Side-chain edits to a minibinder for a thioesterase-like protein

The target was a thioesterase-like family protein from Bacteriovoracales, and the sequence used may represent one domain of it. The binding site ran along an exposed beta strand and took in the neighbouring loops, a short helix near the N terminus and a patch near the C terminus.

Target sequence: MARIKLQIPESHPVFETKVSLTVNFINYGGHMGNDAILTLCQEARIRYLKSLGFSELNYFGKSIIQADAAIVYKGEGFLGDELTVKLYLDDLNEYGMDFFYLFTNETTGKEIARAKTGIVFFDYEARKISKRPHEVE

The starting minibinder, 69 residues long: SEDEEAQAFLEEMEEEFEEMLQEALEEGYPIVPPDGDFDPEEYGEYIMLELTHFDEDLNMSNVTVVLVP

Backbone model:
């Protein structure tokens, strides 16, 4: 576990986007707070799904929710920094998949974080997790 | 049944989370609450882990911890 390096999949990213560190991401110490990357992961995920014509509430007719997350913080971010986020999919399973995220500071070129979110499909009417649609590869 | 399969999957996710925490403790990494002011430039890389726990009625709650190597 101390060896969770979050190896980014060797595949090509499925999506890339840019996000800015606005004031809501900055803690009292003047730098990016420890919950900021998780929020930015969700932003990138929403943008990816939107680029395919979906949302977190409708991805091939089913919703998705986050079931776990792991984030390795490697560098700091400050107010106004622009980050590039590369998104990867891997570890497909019966109920979902993992999203991997690589965050790089656009100005410095330095990696500032890596993240993984475990995503499961969910049926809000039935109030239970549901199997991953076969269209999601 | 499908309900039993789904429950087993959620239990497996929780077991994997607990295994990660146990490995961190065995390697001597402090596990701390997430509300600290962590700065990788001063203190080195750190890791945040979060698990969404689903109860029997599938109400969700989160467990969040930070590992400081």

Every structure and binding outcome described here was predicted by computer, and none was measured.

In the starting model, the binder's first strand paired with the target's exposed strand. Binder residues Y46, M48, E50 and T52 made backbone hydrogen bonds to target residues Y73, I71, A69 and A67, respectively. The binder's long helix lay across the target's Y95, V120 and I129 at one end and reached its R3 and I4 at the other. The loop joining helix to strand faced the target's H31, N34 and K74 to E76. Each mutant was compared with the parent sequence, meaning the best design up to that point.

The first mutant carried T52→A, and its predicted affinity was lower. Threonine at this position in the binder's first strand had formed a hydrogen bond to the backbone of the target's Q66. Alanine kept the strand pairing and packing with target A67 but had no hydroxyl for that bond, and binder E50 lost its own hydrogen bond to Q66. These losses, perhaps with alanine's weaker preference for strands, probably explained the drop.

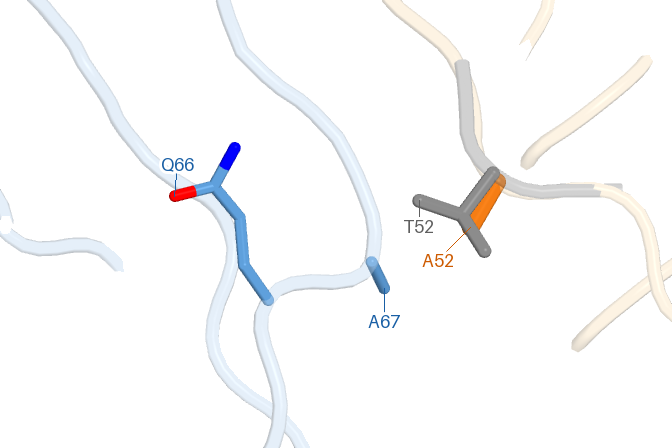
T52→A beside target Q66 and A67, with the old side chain in gray, the new one in orange and the target's residues in blue. Dashes in these pictures mark polar contacts in a single prediction; some don't hold up in repeat predictions, and the text doesn't count them.

Y46→F, at the other end of that strand, left predicted affinity about the same. Phenylalanine gave up the tyrosine's contact with target N34 while still pairing with and resting against target Y73. The hydroxyl seemed dispensable, but removing it brought no benefit, so the starting design remained the parent sequence.

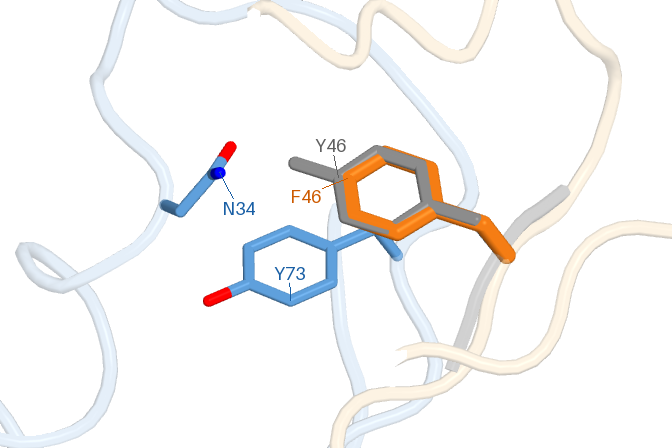
Y46→F with target residues N34 and Y73.

With I47→W, the modelled interface deteriorated. The isoleucine, also in the first strand, had only grazed the target's M1, I4, I71 and V72, whereas tryptophan settled against I4 and V72. Elsewhere, however, the binder's loop residue D37 lost its hydrogen bonds to target N27 and H31. Making room for the large ring may have shifted the binder enough to outweigh the extra packing.

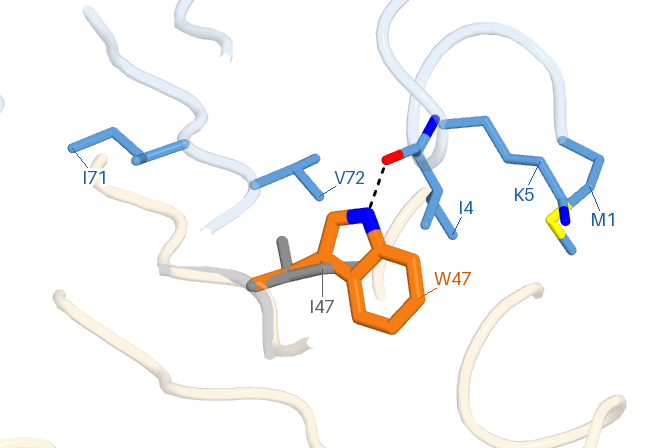
I47→W among target residues M1, I4, K5, I71 and V72.

F38→Y, in the binder's loop, was predicted to boost binding greatly. The local contacts did not explain why: phenylalanine had leaned on target N34, and tyrosine made only glancing contact with target H31, N34 and E76. Binder E41 also drew back from E76. The gains appeared on the binder's helix, where E19 and E23 formed salt bridges with target R3 and A24 met target I4. The more polar ring may have changed how the loop and helix sat together. This mutant became the parent sequence.

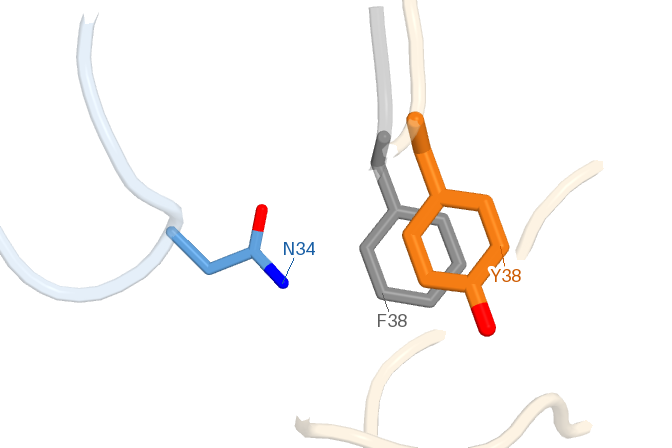
F38→Y next to target residue N34.

Predicted affinity held steady with E50→F. Glutamate in the binder's first strand had hydrogen-bonded to target Q66, while phenylalanine lay against target L38, Q66, D68 and A69 and preserved the backbone pairing with A69. Binder F54 and M60 also gained contact with target F122. Broader packing apparently made up for the polar bond without surpassing it, and the edit was not kept.

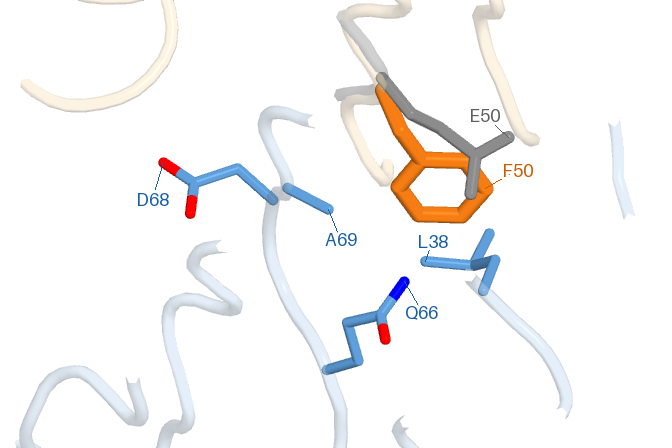
E50→F with target residues L38, Q66, D68 and A69.

I47→V was predicted to diminish binding. In this parent sequence the isoleucine rested on target I4, and valine did too. Nearby, though, the salt bridges from binder E19 and E23 to target R3 disappeared, as did a hydrogen bond from binder Y29 to target K5. Since both a larger and a smaller side chain had fared worse, isoleucine plausibly had the size needed to seat the binder against the target's N-terminal helix.

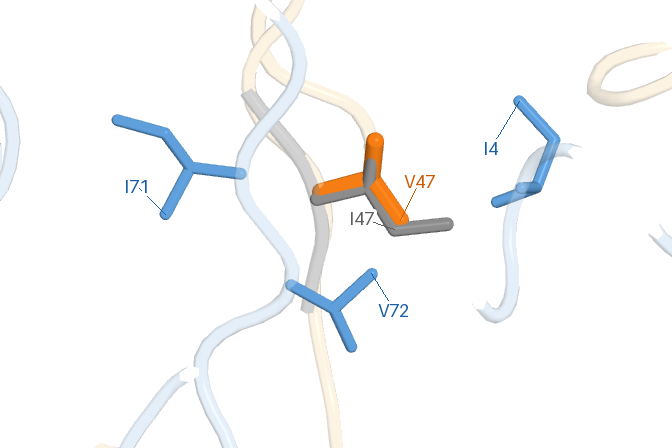
I47→V alongside target residues I4, I71 and V72.

G44→Y made the modelled interface deteriorate sharply. Glycine, in the loop just before the binder's first strand, had only brushed target Y73 and K74. Tyrosine reached target G75 and E76 and hydrogen-bonded to the latter, but binder D37 lost its bond to target H31, and binder P40 came away from Y73. Glycine can adopt backbone angles that strain other residues, so the new contacts may have come at the cost of the loop's shape.

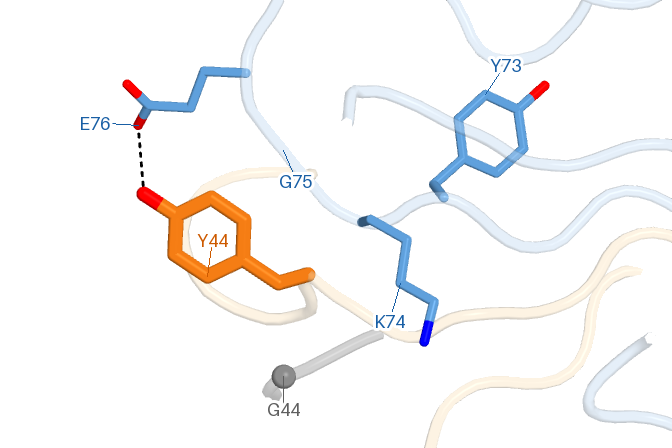
G44→Y with target residues Y73, K74, G75 and E76, the old binder overlaid on the new pose.

E41→N, in the same loop, made little difference to predicted binding. Glutamate had sat at the fringe of target K74, G75, E76 and K110, and asparagine stayed loosely near K74 and E76. With no firm interaction to lose, the negative charge appeared unimportant here. The parent sequence kept E41.

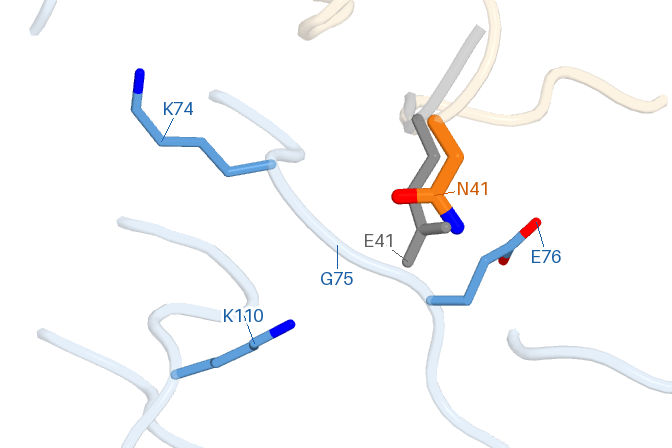
E41→N near target residues K74, G75, E76 and K110.

For G44→W, predicted affinity was far lower. Despite its bulk, tryptophan merely skimmed the target's Y73 to E76, adding little to glycine's light contact. Hydrogen bonds were lost from binder Y29 to target K5, from the backbone of binder P34 to target N34, and from binder D37 to target H31. Both aromatic replacements had thus broken the bond to H31, which suggested that the loop needed glycine's small size or flexibility.

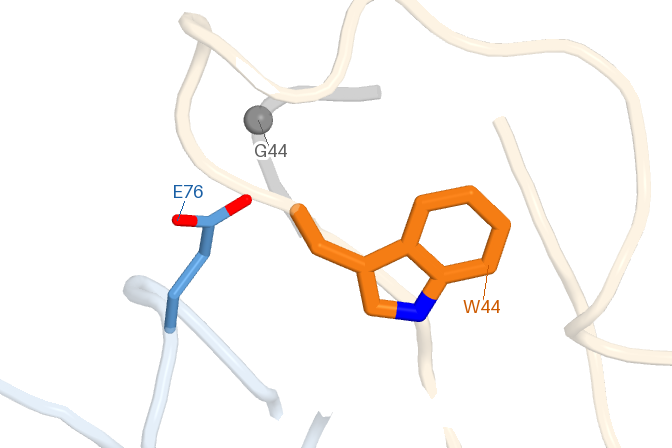
G44→W with target residue E76, the old binder overlaid on the new pose.

The mutant with L51→N had lower predicted affinity. Neither side chain at this first-strand position did more than graze target A67 and D68. Binder M13 shifted from target D68 toward V120, and binder E41 replaced P40 against target E76, but these changes offered no clear explanation. Leucine may have supported the binder's own hydrophobic core, a role poorly suited to asparagine, which is polar and less inclined to form strands.

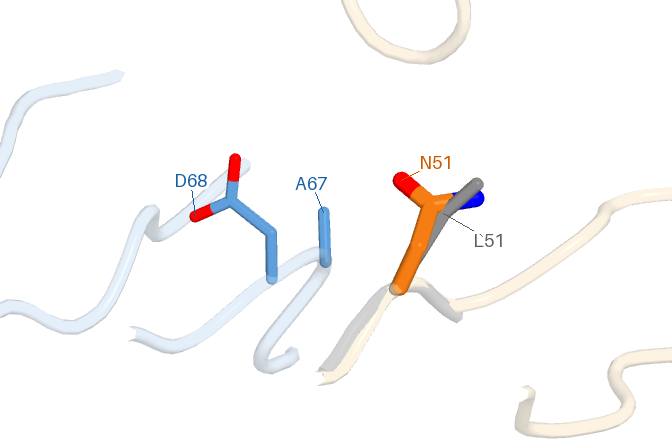
L51→N beside target residues A67 and D68.

D35→A in the binder's loop left the modelled interface about as good as before. Aspartate had made only slight contact with target N34, and alanine had no consistent partner on the target. Binder F54 picked up contact with target F122, without evident benefit.

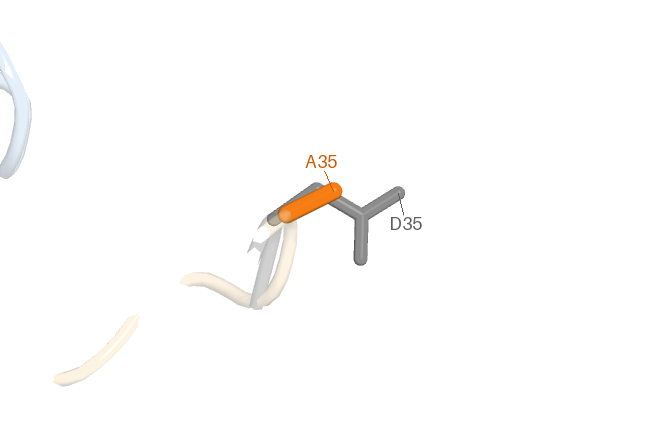
D35→A on the binder, with no target residue close enough to be drawn.

D35→S was likewise neutral for predicted binding. Serine also lost the faint contact with target N34, and binder F54 again met target F122. Charged, nonpolar and small polar side chains had performed alike, as one would expect at the margin of an interface. Neither replacement was carried forward.

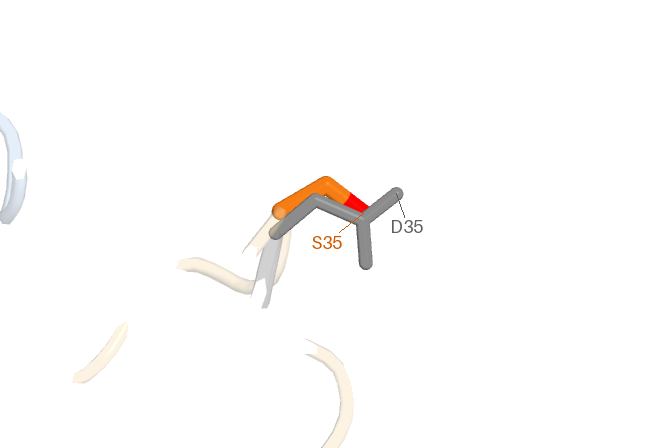
D35→S on the binder, with no target residue near enough to show.

Y46→F, now made in the parent sequence containing Y38, again left predicted affinity essentially unchanged. The contact with target N34 went away, while the packing and backbone pairing with target Y73 survived. The same result in two backgrounds strengthened the inference that this hydroxyl contributed little, and tyrosine stayed.

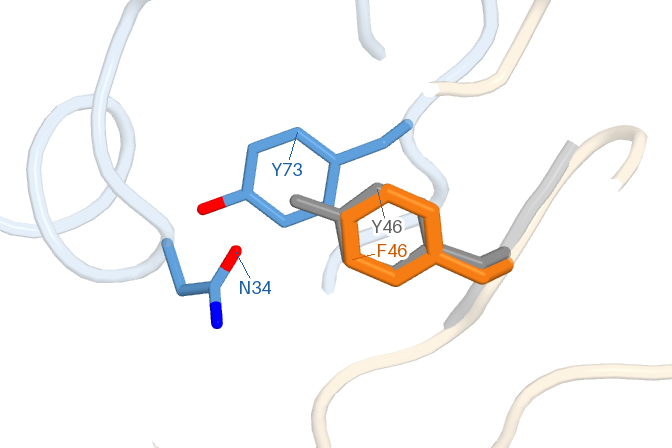
Y46→F in the Y38 background, with target residues N34 and Y73.

With L58→G, in the binder's second strand, the modelled interface improved. Leucine had lain against target R127 and K128, whereas glycine only brushed target F122 and R127. Binder F54, however, now packed against both F122 and I129 of the target, although binder Y46 lost its packing on target N34. The F122 contact had already appeared in mutants that were no better, making I129 the more interesting gain. Removing leucine may have freed the nearby turn and let F54 settle into this hydrophobic patch. The edit joined Y38 in the new parent sequence.

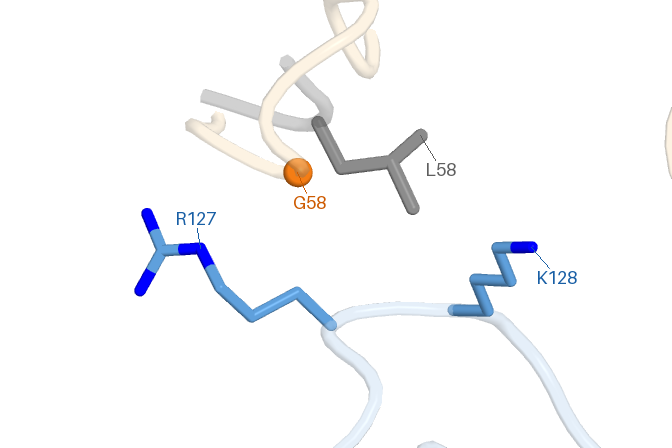
L58→G next to target residues R127 and K128.

M13→R, in the binder's helix, was predicted to neither boost nor diminish binding. Methionine had rested on target A67 and D68. Arginine kept the packing with A67, hydrogen-bonded to its backbone and formed a salt bridge with D68. The cost of taking a charged group out of water may have cancelled those gains, and methionine was retained.

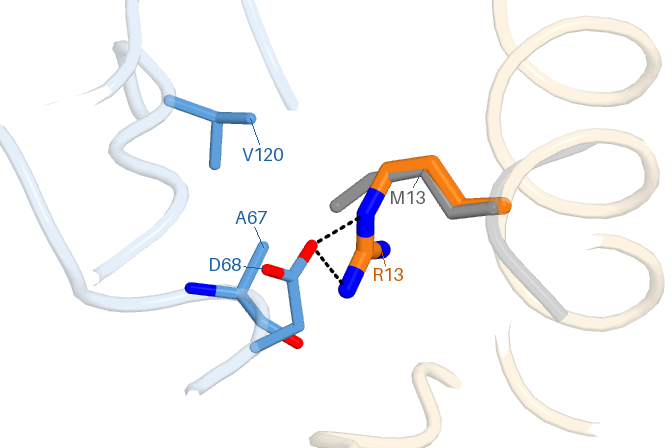
M13→R with target residues A67, D68 and V120.

E50→Y gave much the same predicted affinity as the parent sequence. Like phenylalanine before it, tyrosine exchanged the hydrogen bond to target Q66 for packing across target L38, Q66, D68 and A69, with the strand pairing intact. This mixed polar and nonpolar surface seemed to accept either kind of partner, so E50 remained.

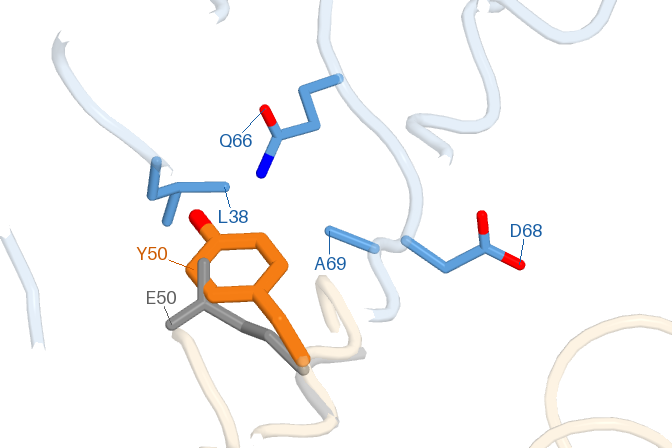
E50→Y among target residues L38, Q66, D68 and A69.

E45→W, just before the binder's first strand, lowered predicted affinity. Glutamate had both lain along target K74 and formed a salt bridge with it. Tryptophan still touched K74 and also reached target K5, but could form a salt bridge with neither, and binder E50 lost its hydrogen bond to target Q66. Extra surface appeared to be a poor substitute for a negative charge beside these lysines.

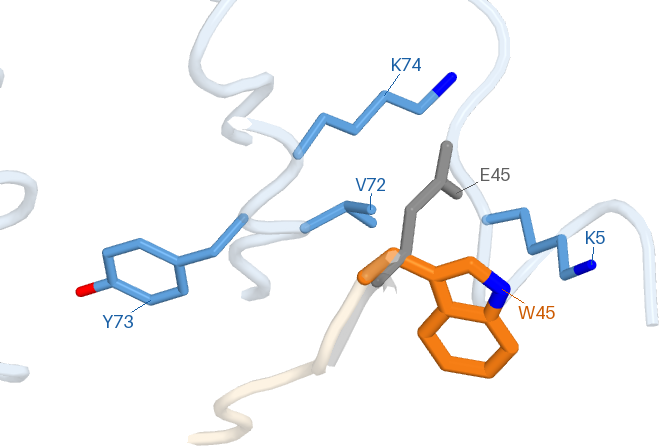
E45→W with target residues K5, V72, Y73 and K74.

After A6→S, near the start of the binder's helix, the modelled interface was about as good as in the parent sequence. Serine reproduced alanine's backbone hydrogen bond to target Y95 and its fit against target Y95 and I129. There seemed to be room for the added hydroxyl, but it made no new bond to the target, and alanine was kept.

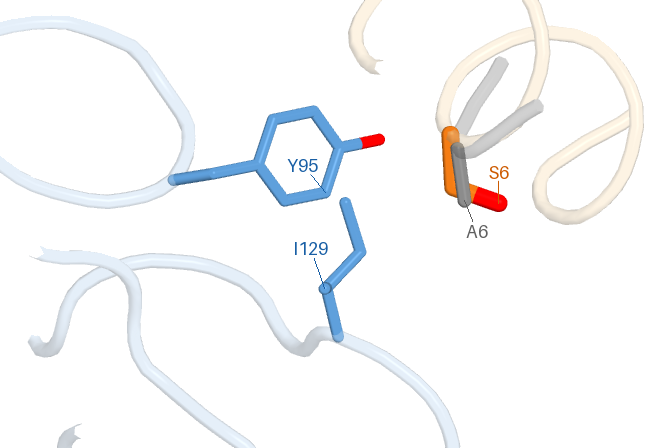
A6→S beside target residues Y95 and I129.

E45→K was predicted to diminish binding severely. Both the salt bridge and the packing with target K74 vanished, leaving only a faint contact with target Y73. In the binder's loop, Y38 gained a hydrogen bond to target N34, but G36 and D37 lost theirs to target N34 and H31, respectively. Repulsion from K74 probably unsettled the loop, which would explain why reversing the charge cost more than removing it.

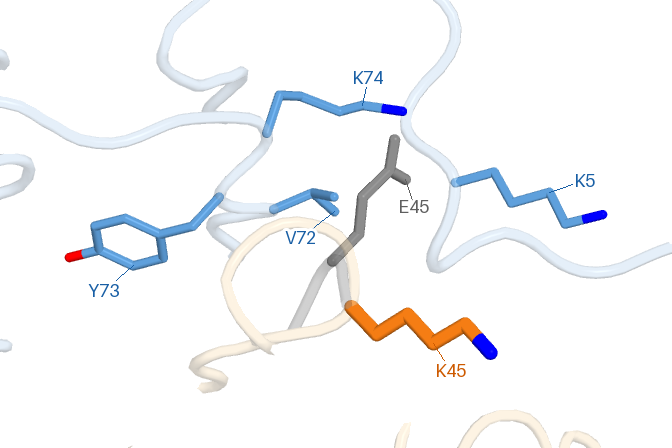
E45→K with target residues K5, V72, Y73 and K74.

The best design overall carried F38→Y/L58→G. Its predicted affinity was far higher than that of the starting design, and its interface was modelled with confidence.

Final sequence: SEDEEAQAFLEEMEEEFEEMLQEALEEGYPIVPPDGDYDPEEYGEYIMLELTHFDEDGNMSNVTVVLVP

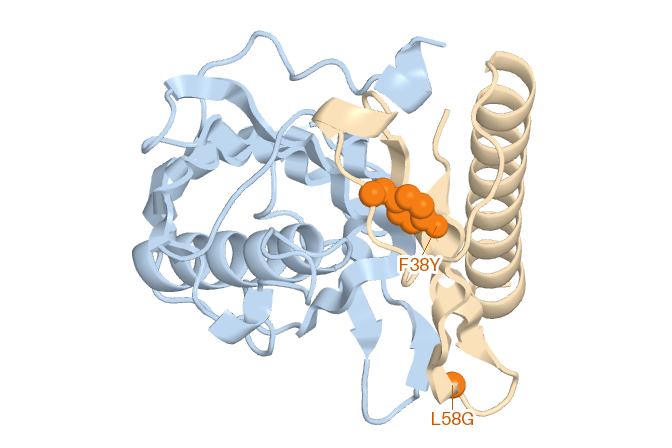
The whole final complex, with the target in pale blue, the binder in pale orange and the F38→Y/L58→G positions as orange spheres.

For this target, the predictions favored a binder that paired with the exposed strand through positions 46, 48, 50 and 52. Threonine suited position 52, where it could bond to the backbone of target Q66. Either tyrosine or phenylalanine served at 46, and glutamate or an aromatic ring at 50. Between them, the models preferred medium-sized hydrophobic side chains, with isoleucine at 47 and leucine at 51.

Around that strand, the favored design covered the target's patch of Y95, V120, F122 and I129 with a small residue at binder position 6 and the hydrophobic F9, L10 and F54, with glycine rather than leucine nearby at 58. Its helix offered the acidic E19 and E23 to target R3. Its loop did best with tyrosine at 38, glycine at 44 and a negative charge at 45 facing target K74, while binder D37 bonded to target H31. Binder positions 13, 35 and 41 tolerated the replacements tried. The predictions argued most strongly against a bulky ring at 44 or a positive charge at 45, and also against tryptophan at 45, resizing 47, asparagine at 51 and alanine at 52.